User: The target is the CdiI immunity protein domain-containing protein from Erwiniaceae.

Target sequence: MNRLQKWRICRKYSSLGSMIRVFFSPQDCDSFGETIEVITQSYQEVFPGKEAQQALKTQIKEMLETTDDVDLSKRMSLITEEEFNPVKWGETWRSFLLRVLAVLE

Starting binder: MTKEEKELLEKFLRILVLLEKAVKKQKKKIERRKKEGTLTPERAETILEDVRKPFNGPIVYFRERNKDYYNILKEFIKASIKILKELINS

Predicted starting complex, target first:
């Protein structure tokens, strides 16, 4: 990806990137919960408005339209500034995003 | 106190716990990035915005419901940003 493409991706997925950076990282200190679901619920407590959570849901659904899992991983690493790796949770990026989305719905 | 007042206090205390935890995590990021030599000005700004933006929602929520909780939360965020900036620049 060139610099313009990276900038567009970070702007398009800014809510998703921020949510993961704040609530799921760093992985080596106190967490917002023991599971993906509990951590996502902590996010919902901070963002009680439906409009903010709808923006996050939309960004997750759009990211999941990325059909190539290698490309998905590159996009997710970019927007999270490499601060989080779902492999340590036993997840792929796709399965992780589906679990987060399920709590939001 | 009323049921409504109790529920609002519990939400406020919960938000403070979440905010303090978020700030603690951002401190860890700054320390790690400085140690690794990977704390760029852009990443430092992202760390600060990751405290400001998520907690703007609670700021607005309490502004409409309890002015004291709103003021306490505002001052807590302001102090947290100051501490993080000091750590970034140390």
């Amino acid at each position: 990806m060139n610099r313009l493409q990276k900038w567009r991706i970070c702007r398009k997925y800014s809510s998703l990137g921020s949510m993961i950076r704040v609530f799921f990282s760093p992985q080596d200190c106190d967490s917002f919960g023991e599971t993906i679901e509990v951590i996502t619920q902590s996010y919902q407590e901070v963002f009680p408005g439906k409009e903010a959570q709808q923006a996050l849901k939309t960004q997750i659904k759009e990211m999941l339209e990325t059909t190539d899992d290698v490309d998905l991983s590159k996009r997710m690493s970019l927007i999270t500034e490499e601060e989080f790796n779902p492999v340590k949770w036993g997840e792929t990026w796709r399965s992780f995003l589906l679990r987060v989305l399920a709590v939001l719905e | 106190m009323t049921k409504e007042e109790k529920e609002l206090l519990e939400k406020f205390l919960r938000i403070l716990v979440l905010l303090e935890k978020a700030v603690k995590k951002q401190k860890k990021k700054i320390e790690r990035r400085k140690k690794e030599g990977t704390l760029t000005p852009e990443r430092a700004e992202t760390i600060l915005e990751d405290v400001r933006k998520p907690f703007n929602g609670p700021i607005v929520y309490f502004r409409e419901r309890n002015k004291d909780y709103y003021n306490i939360l505002k001052e807590f965020i302001k102090a947290s940003i100051k501490i993080l900036k000091e750590l970034i620049n140390s």

Advisor: All structures and outcomes here are computed predictions, not measurements.

User: The first round is Pro54Ile, in binder helix 2, where the proline rests against target Phe47. I need a binder at least as good as the start. Does this clear that bar?

Advisor: Yes, it is predicted to far surpass it. Ile54 touches target Phe23, Val46 and Phe47. Extra hydrophobic contact may help, as may simply removing proline from a helix. This becomes the parent sequence.

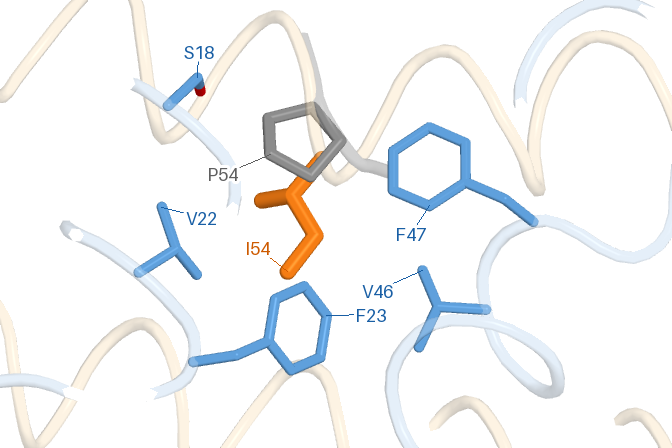
Pro54Ile near target Phe23, Val46 and Phe47, with the old side chain gray, the new orange and target residues blue. The close-ups each come from a single predicted structure, whose polar contacts are dashed; the discussion ignores those that don't recur across predictions.

User: In helix 1, binder Lys29 hydrogen-bonds to target Ser25 and the Arg21 backbone, while Ile54 has those hydrophobic contacts. Could Lys29Arg+Ile54Ala cost some grip?

Advisor: No, the predicted grip stays about the same. Arg29 forms salt bridges with target Glu81 and Glu83 but approaches positive Arg21, while Ala54 only grazes the target. Gains and losses may cancel. The parent sequence stays.

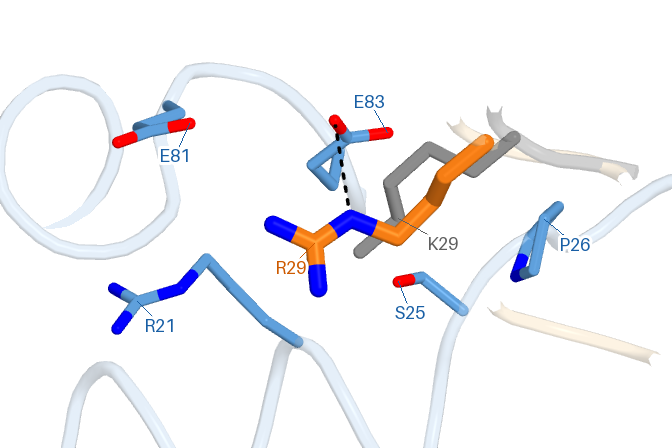
Lys29Arg near target Arg21, Glu81 and Glu83.

User: Binder Gly57 skims target Val46 and Phe47, which Ile54 also contacts. Would Ile54Ala+Gly57Ala bind any differently?

Advisor: Yes, more strongly, by prediction. Both alanines touch target Phe47. Alanine in place of glycine may steady the helix, though neither substitution is tested alone. Both enter the parent sequence.

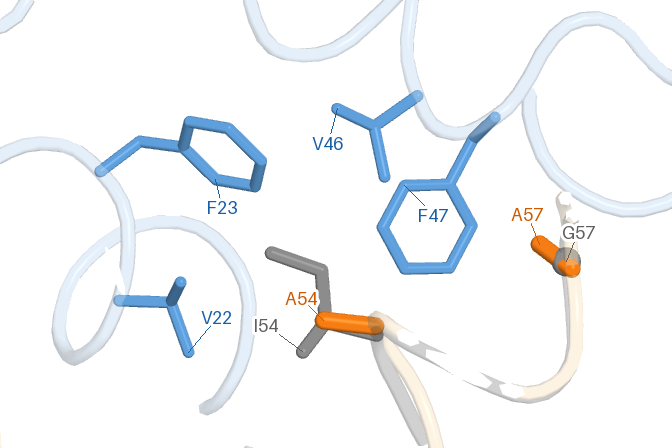
Ile54Ala+Gly57Ala near target Val46 and Phe47.

User: Binder Val51 has no lasting target contact, and Lys53 brushes target Ser14, Ser18 and Phe47. Gain, loss or no change from Val51Ala+Lys53Ala?

Advisor: A predicted loss, so neither is kept. The alanines make almost no contact, and binder Lys11 loses its salt bridge to target Glu45. The cause may be indirect, and neither substitution can be singled out.

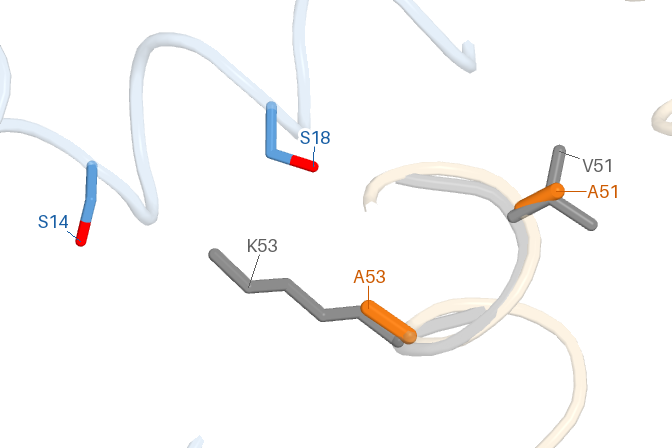
Val51Ala+Lys53Ala with target Ser14 and Ser18.

User: Binder Ile83, in helix 3, makes no steady target contact. Is Ile83Lys at least as good as the parent sequence?

Advisor: Yes, it is predicted to match it, probably because lysine also stays off the interface. Ties leave the parent sequence unchanged.

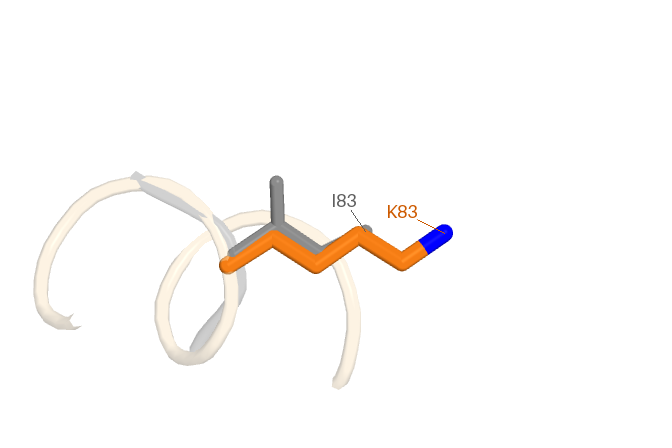
Ile83Lys, with no target residue close enough to draw.

User: Binder Thr46 touches target Arg21 and hydrogen-bonds to Glu81. Could Thr46Arg loosen the grip?

Advisor: No, the modelled grip holds. Arginine forms a salt bridge with target Glu81, perhaps offset by repulsion from Arg21.

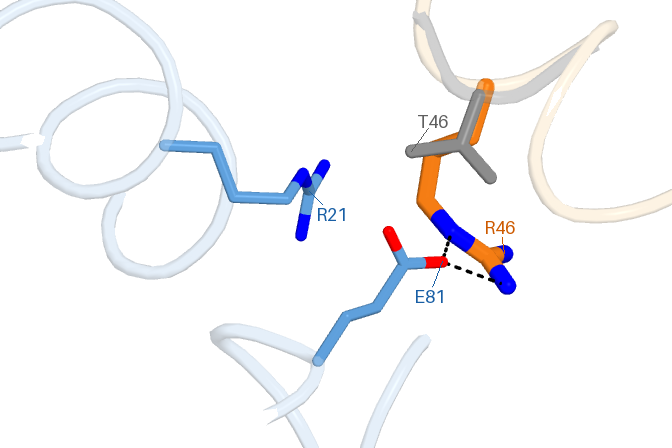
Thr46Arg beside target Arg21 and Glu81.

User: Binder Arg32 pairs with target Glu83. Binder Asp50 forms a salt bridge with target Arg21, hydrogen-bonds to Ser18 and touches Val22. Would Arg32Lys+Asp50Arg bind any differently?

Advisor: Yes, far more weakly in the prediction, and the pair is dropped. No reliable bound arrangement emerges. Reversing the charge beside target Arg21 is a plausible cause, but it is not isolated.

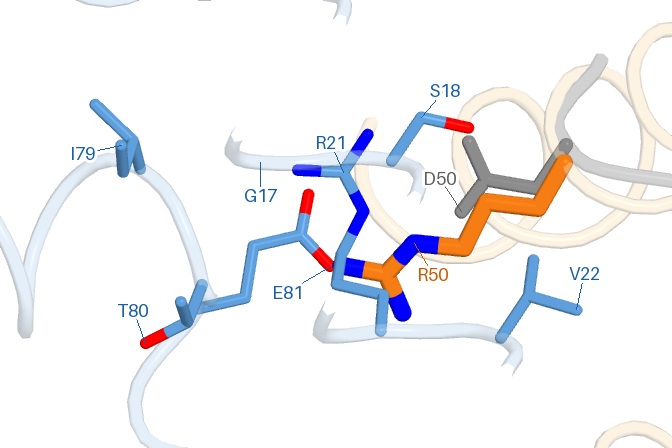
Asp50Arg, laid onto the parent sequence's pose, near target Ser18, Arg21 and Val22.

User: Binder Lys11 engages both the charge and backbone of target Glu45 and touches Pro48. Gain, loss or no change from Lys11Arg?

Advisor: No predicted change. Arginine retains only the salt bridge, suggesting the other contacts add little.

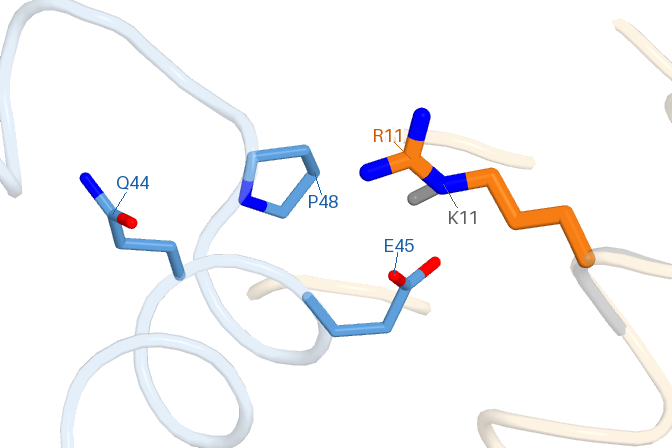
Lys11Arg near target Glu45 and Pro48.

User: Asp50Trp replaces the binder aspartate that contacts target Ser18, Arg21 and Val22. Does it measure up to the parent sequence?

Advisor: No, it is predicted to fall far short and is set aside. Tryptophan lies against target Val22, Phe23 and Phe47, but the hydrogen bond and salt bridge are gone. Hydrophobic bulk apparently cannot replace those polar links.

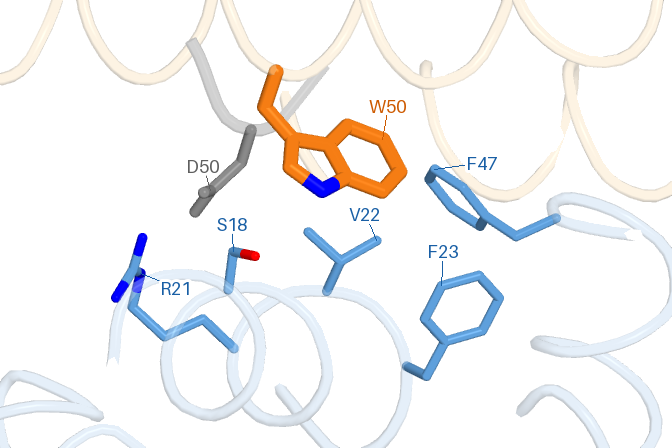
Asp50Trp among target Ser18, Arg21, Val22, Phe23 and Phe47.

User: Binder Lys53 only grazes target Ser14, Ser18 and Phe47. Could Lys53Ile cost some grip?

Advisor: No, the expected grip stays as before. Ile53 settles against target Phe47 while binder Ala54 loses that contact, possibly an even trade.

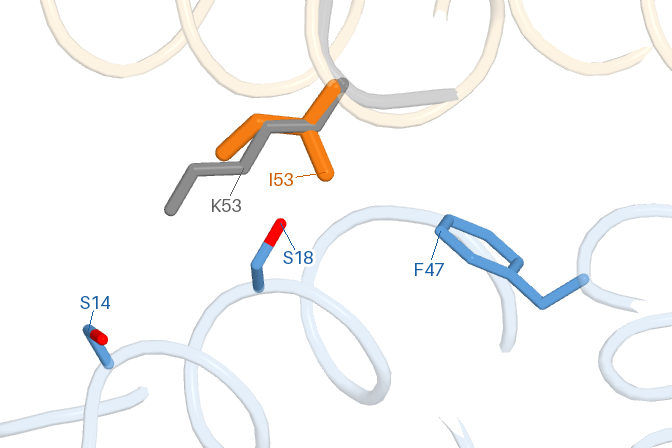
Lys53Ile near target Ser14, Ser18 and Phe47.

User: Binder Ala22 scarcely reaches target Val22 and Phe32, while Asp50 holds target Ser18 and Arg21. Would Ala22Val+Asp50Lys change binding?

Advisor: Yes, predicted binding is far weaker, with no dependable placement of the binder. Lysine may repel target Arg21, though valine could contribute too. Neither carries forward.

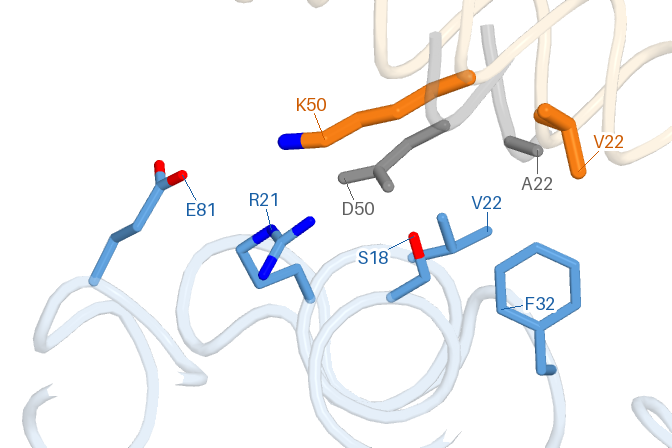
Ala22Val+Asp50Lys with target Ser18, Arg21, Val22 and Phe32.

User: Binder Lys29 hydrogen-bonds to target Arg21 and Ser25 and leans on Pro26 and Glu83. Gain, loss or no change from Lys29Asn?

Advisor: A computed loss, so lysine stays. Asparagine loses both hydrogen bonds and merely brushes target Pro26 and Glu83. The site seems to favor a long, positive side chain.

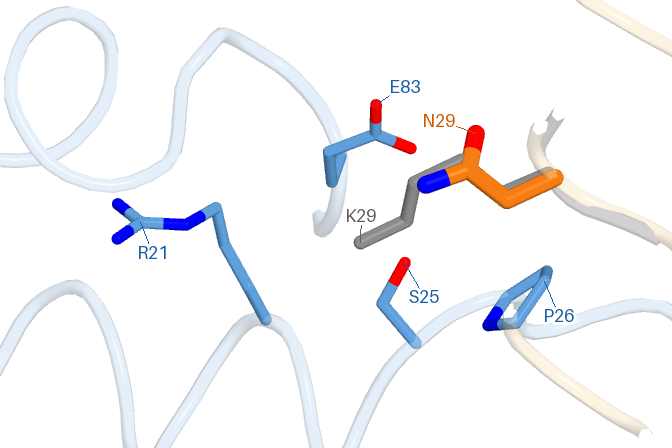
Lys29Asn near target Arg21, Ser25, Pro26 and Glu83.

User: Binder Lys28 rests on target Cys29. Does Lys28Asn clear the bar set by the parent sequence?

Advisor: Yes, it matches it in the prediction. Asparagine keeps the contact, which apparently needs no charge.

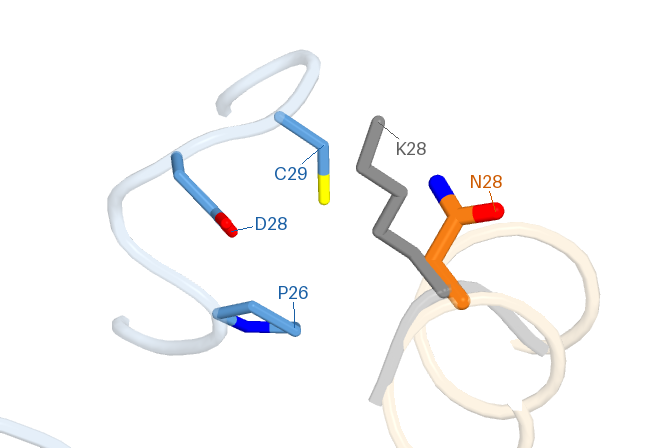
Lys28Asn near target Pro26, Asp28 and Cys29.

User: Binder Arg33 pairs with target Glu83 and hydrogen-bonds to the Glu81 backbone. Could Arg33Tyr weaken the grip?

Advisor: No, the modelled grip is much the same. Tyrosine lies against target Glu83 and hydrogen-bonds to it, which may compensate for the lost links.

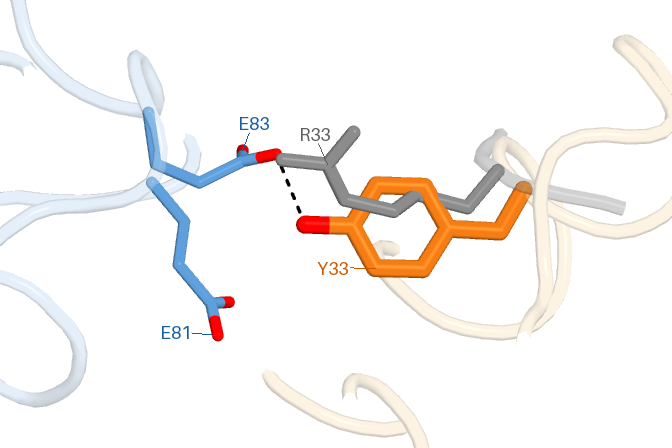
Arg33Tyr beside target Glu81 and Glu83.

User: Binder Lys29 and Asp50 both engage target Arg21, at its backbone and side chain respectively. Would Lys29Arg+Asp50Lys bind any differently?

Advisor: Yes, it is expected to bind far more weakly and is discarded. The complex is too uncertain to read contacts from. Arg29 is tolerated alongside Ile54Ala, so suspicion falls on Lys50.

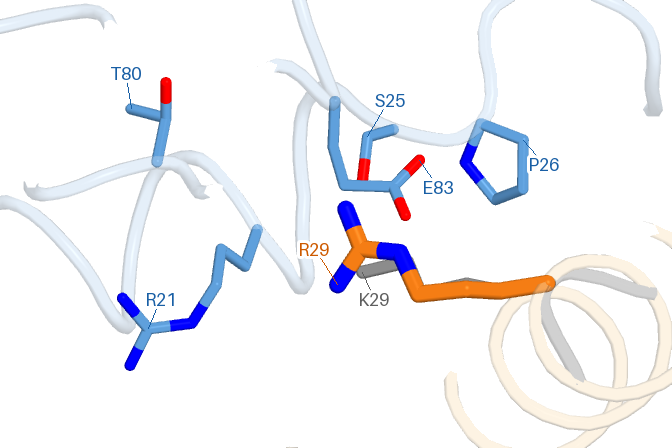
Lys29Arg, laid onto the parent sequence's pose, near target Arg21, Ser25 and Glu83.

User: Binder Lys25 hydrogen-bonds to the target backbone at Pro26 and Asp30 and touches Cys29 and Phe32. Gain, loss or no change from Lys25Tyr?

Advisor: No computed change. Tyrosine gives up those bonds and sits against target Ser25 and Pro26. Neighboring contacts also disappear, so the contacts do not readily explain the tie.

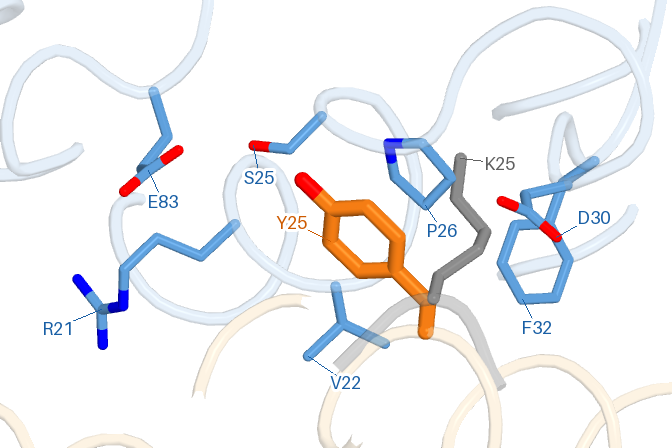
Lys25Tyr near target Ser25, Pro26, Asp30 and Phe32.

User: Binder Glu45 has no stable target contact, and Lys53 only glancing ones. Is Glu45Gln+Lys53Ile at least as good as the parent sequence?

Advisor: Yes, they are predicted to be about level. Gln45 stays off the interface, and Ile53 again takes over binder Ala54's contact with target Phe47, seemingly adding nothing overall.

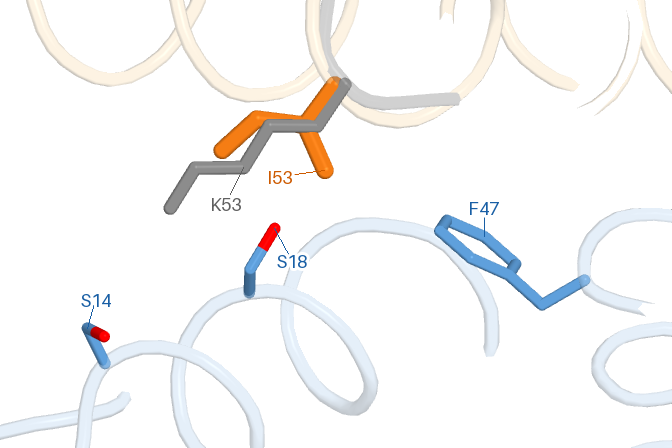
Lys53Ile with target Ser14, Ser18 and Phe47.

User: Binder Arg33 links to target Glu81 and Glu83. Could Arg33Lys cost some grip?

Advisor: No, the predicted grip holds. Lysine keeps the salt bridge to target Glu83, so the hydrogen bond to Glu81 looks dispensable.

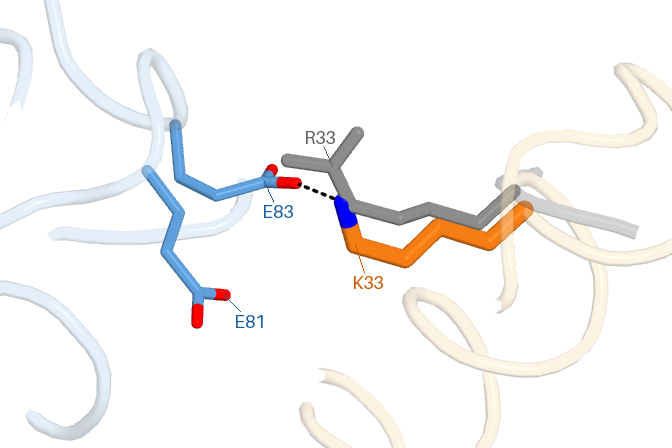
Arg33Lys beside target Glu81 and Glu83.

User: Binder Gln26 hydrogen-bonds to the backbone of target Arg21, whose side chain pairs with binder Asp50. Would Gln26Asp+Asp50Thr alter binding?

Advisor: Yes, modelled binding is far weaker, and no trustworthy complex emerges. Losing Asp50's salt bridge would fit the other rounds at that position, though Asp26 may share the blame. Neither is kept.

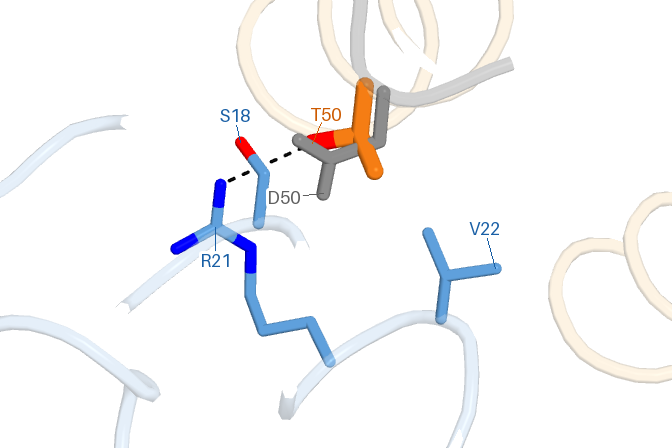
Asp50Thr with target Ser18, Arg21 and Val22.

User: Which design is best overall, and what does this target want?

Advisor: The best carries Pro54Ala+Gly57Ala relative to the start and is predicted to bind far better, in a confidently modelled complex.

Final sequence: MTKEEKELLEKFLRILVLLEKAVKKQKKKIERRKKEGTLTPERAETILEDVRKAFNAPIVYFRERNKDYYNILKEFIKASIKILKELINS

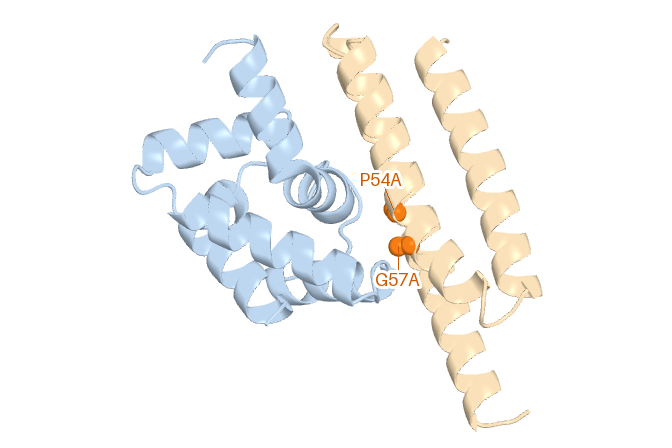
The final complex, with the target pale blue, the binder pale orange and side chains that differ from the start as orange spheres.

The predictions favor aspartate at binder position 50, facing target Ser18 and Arg21, and a long, positive side chain at 29, near target Ser25 and Glu83. Beside target Phe47, they favor nonpolar, helix-compatible residues at binder positions 54 and 57, where alanines suffice. The best design also keeps Leu18 against target Phe32 and Val46, though that leucine is never varied.

There is latitude at binder positions 11 (lysine or arginine) and 33 (arginine, lysine or tyrosine), where each option engages a target glutamate. Positions 25, 28, 46 and 53 also accept certain replacements without predicted gain.

The predictions disfavor proline at 54, asparagine at 29, and trimming Val51 and Lys53 together. Above all, they argue against replacing Asp50: every variant lacking it fares far worse, although only tryptophan is tested alone.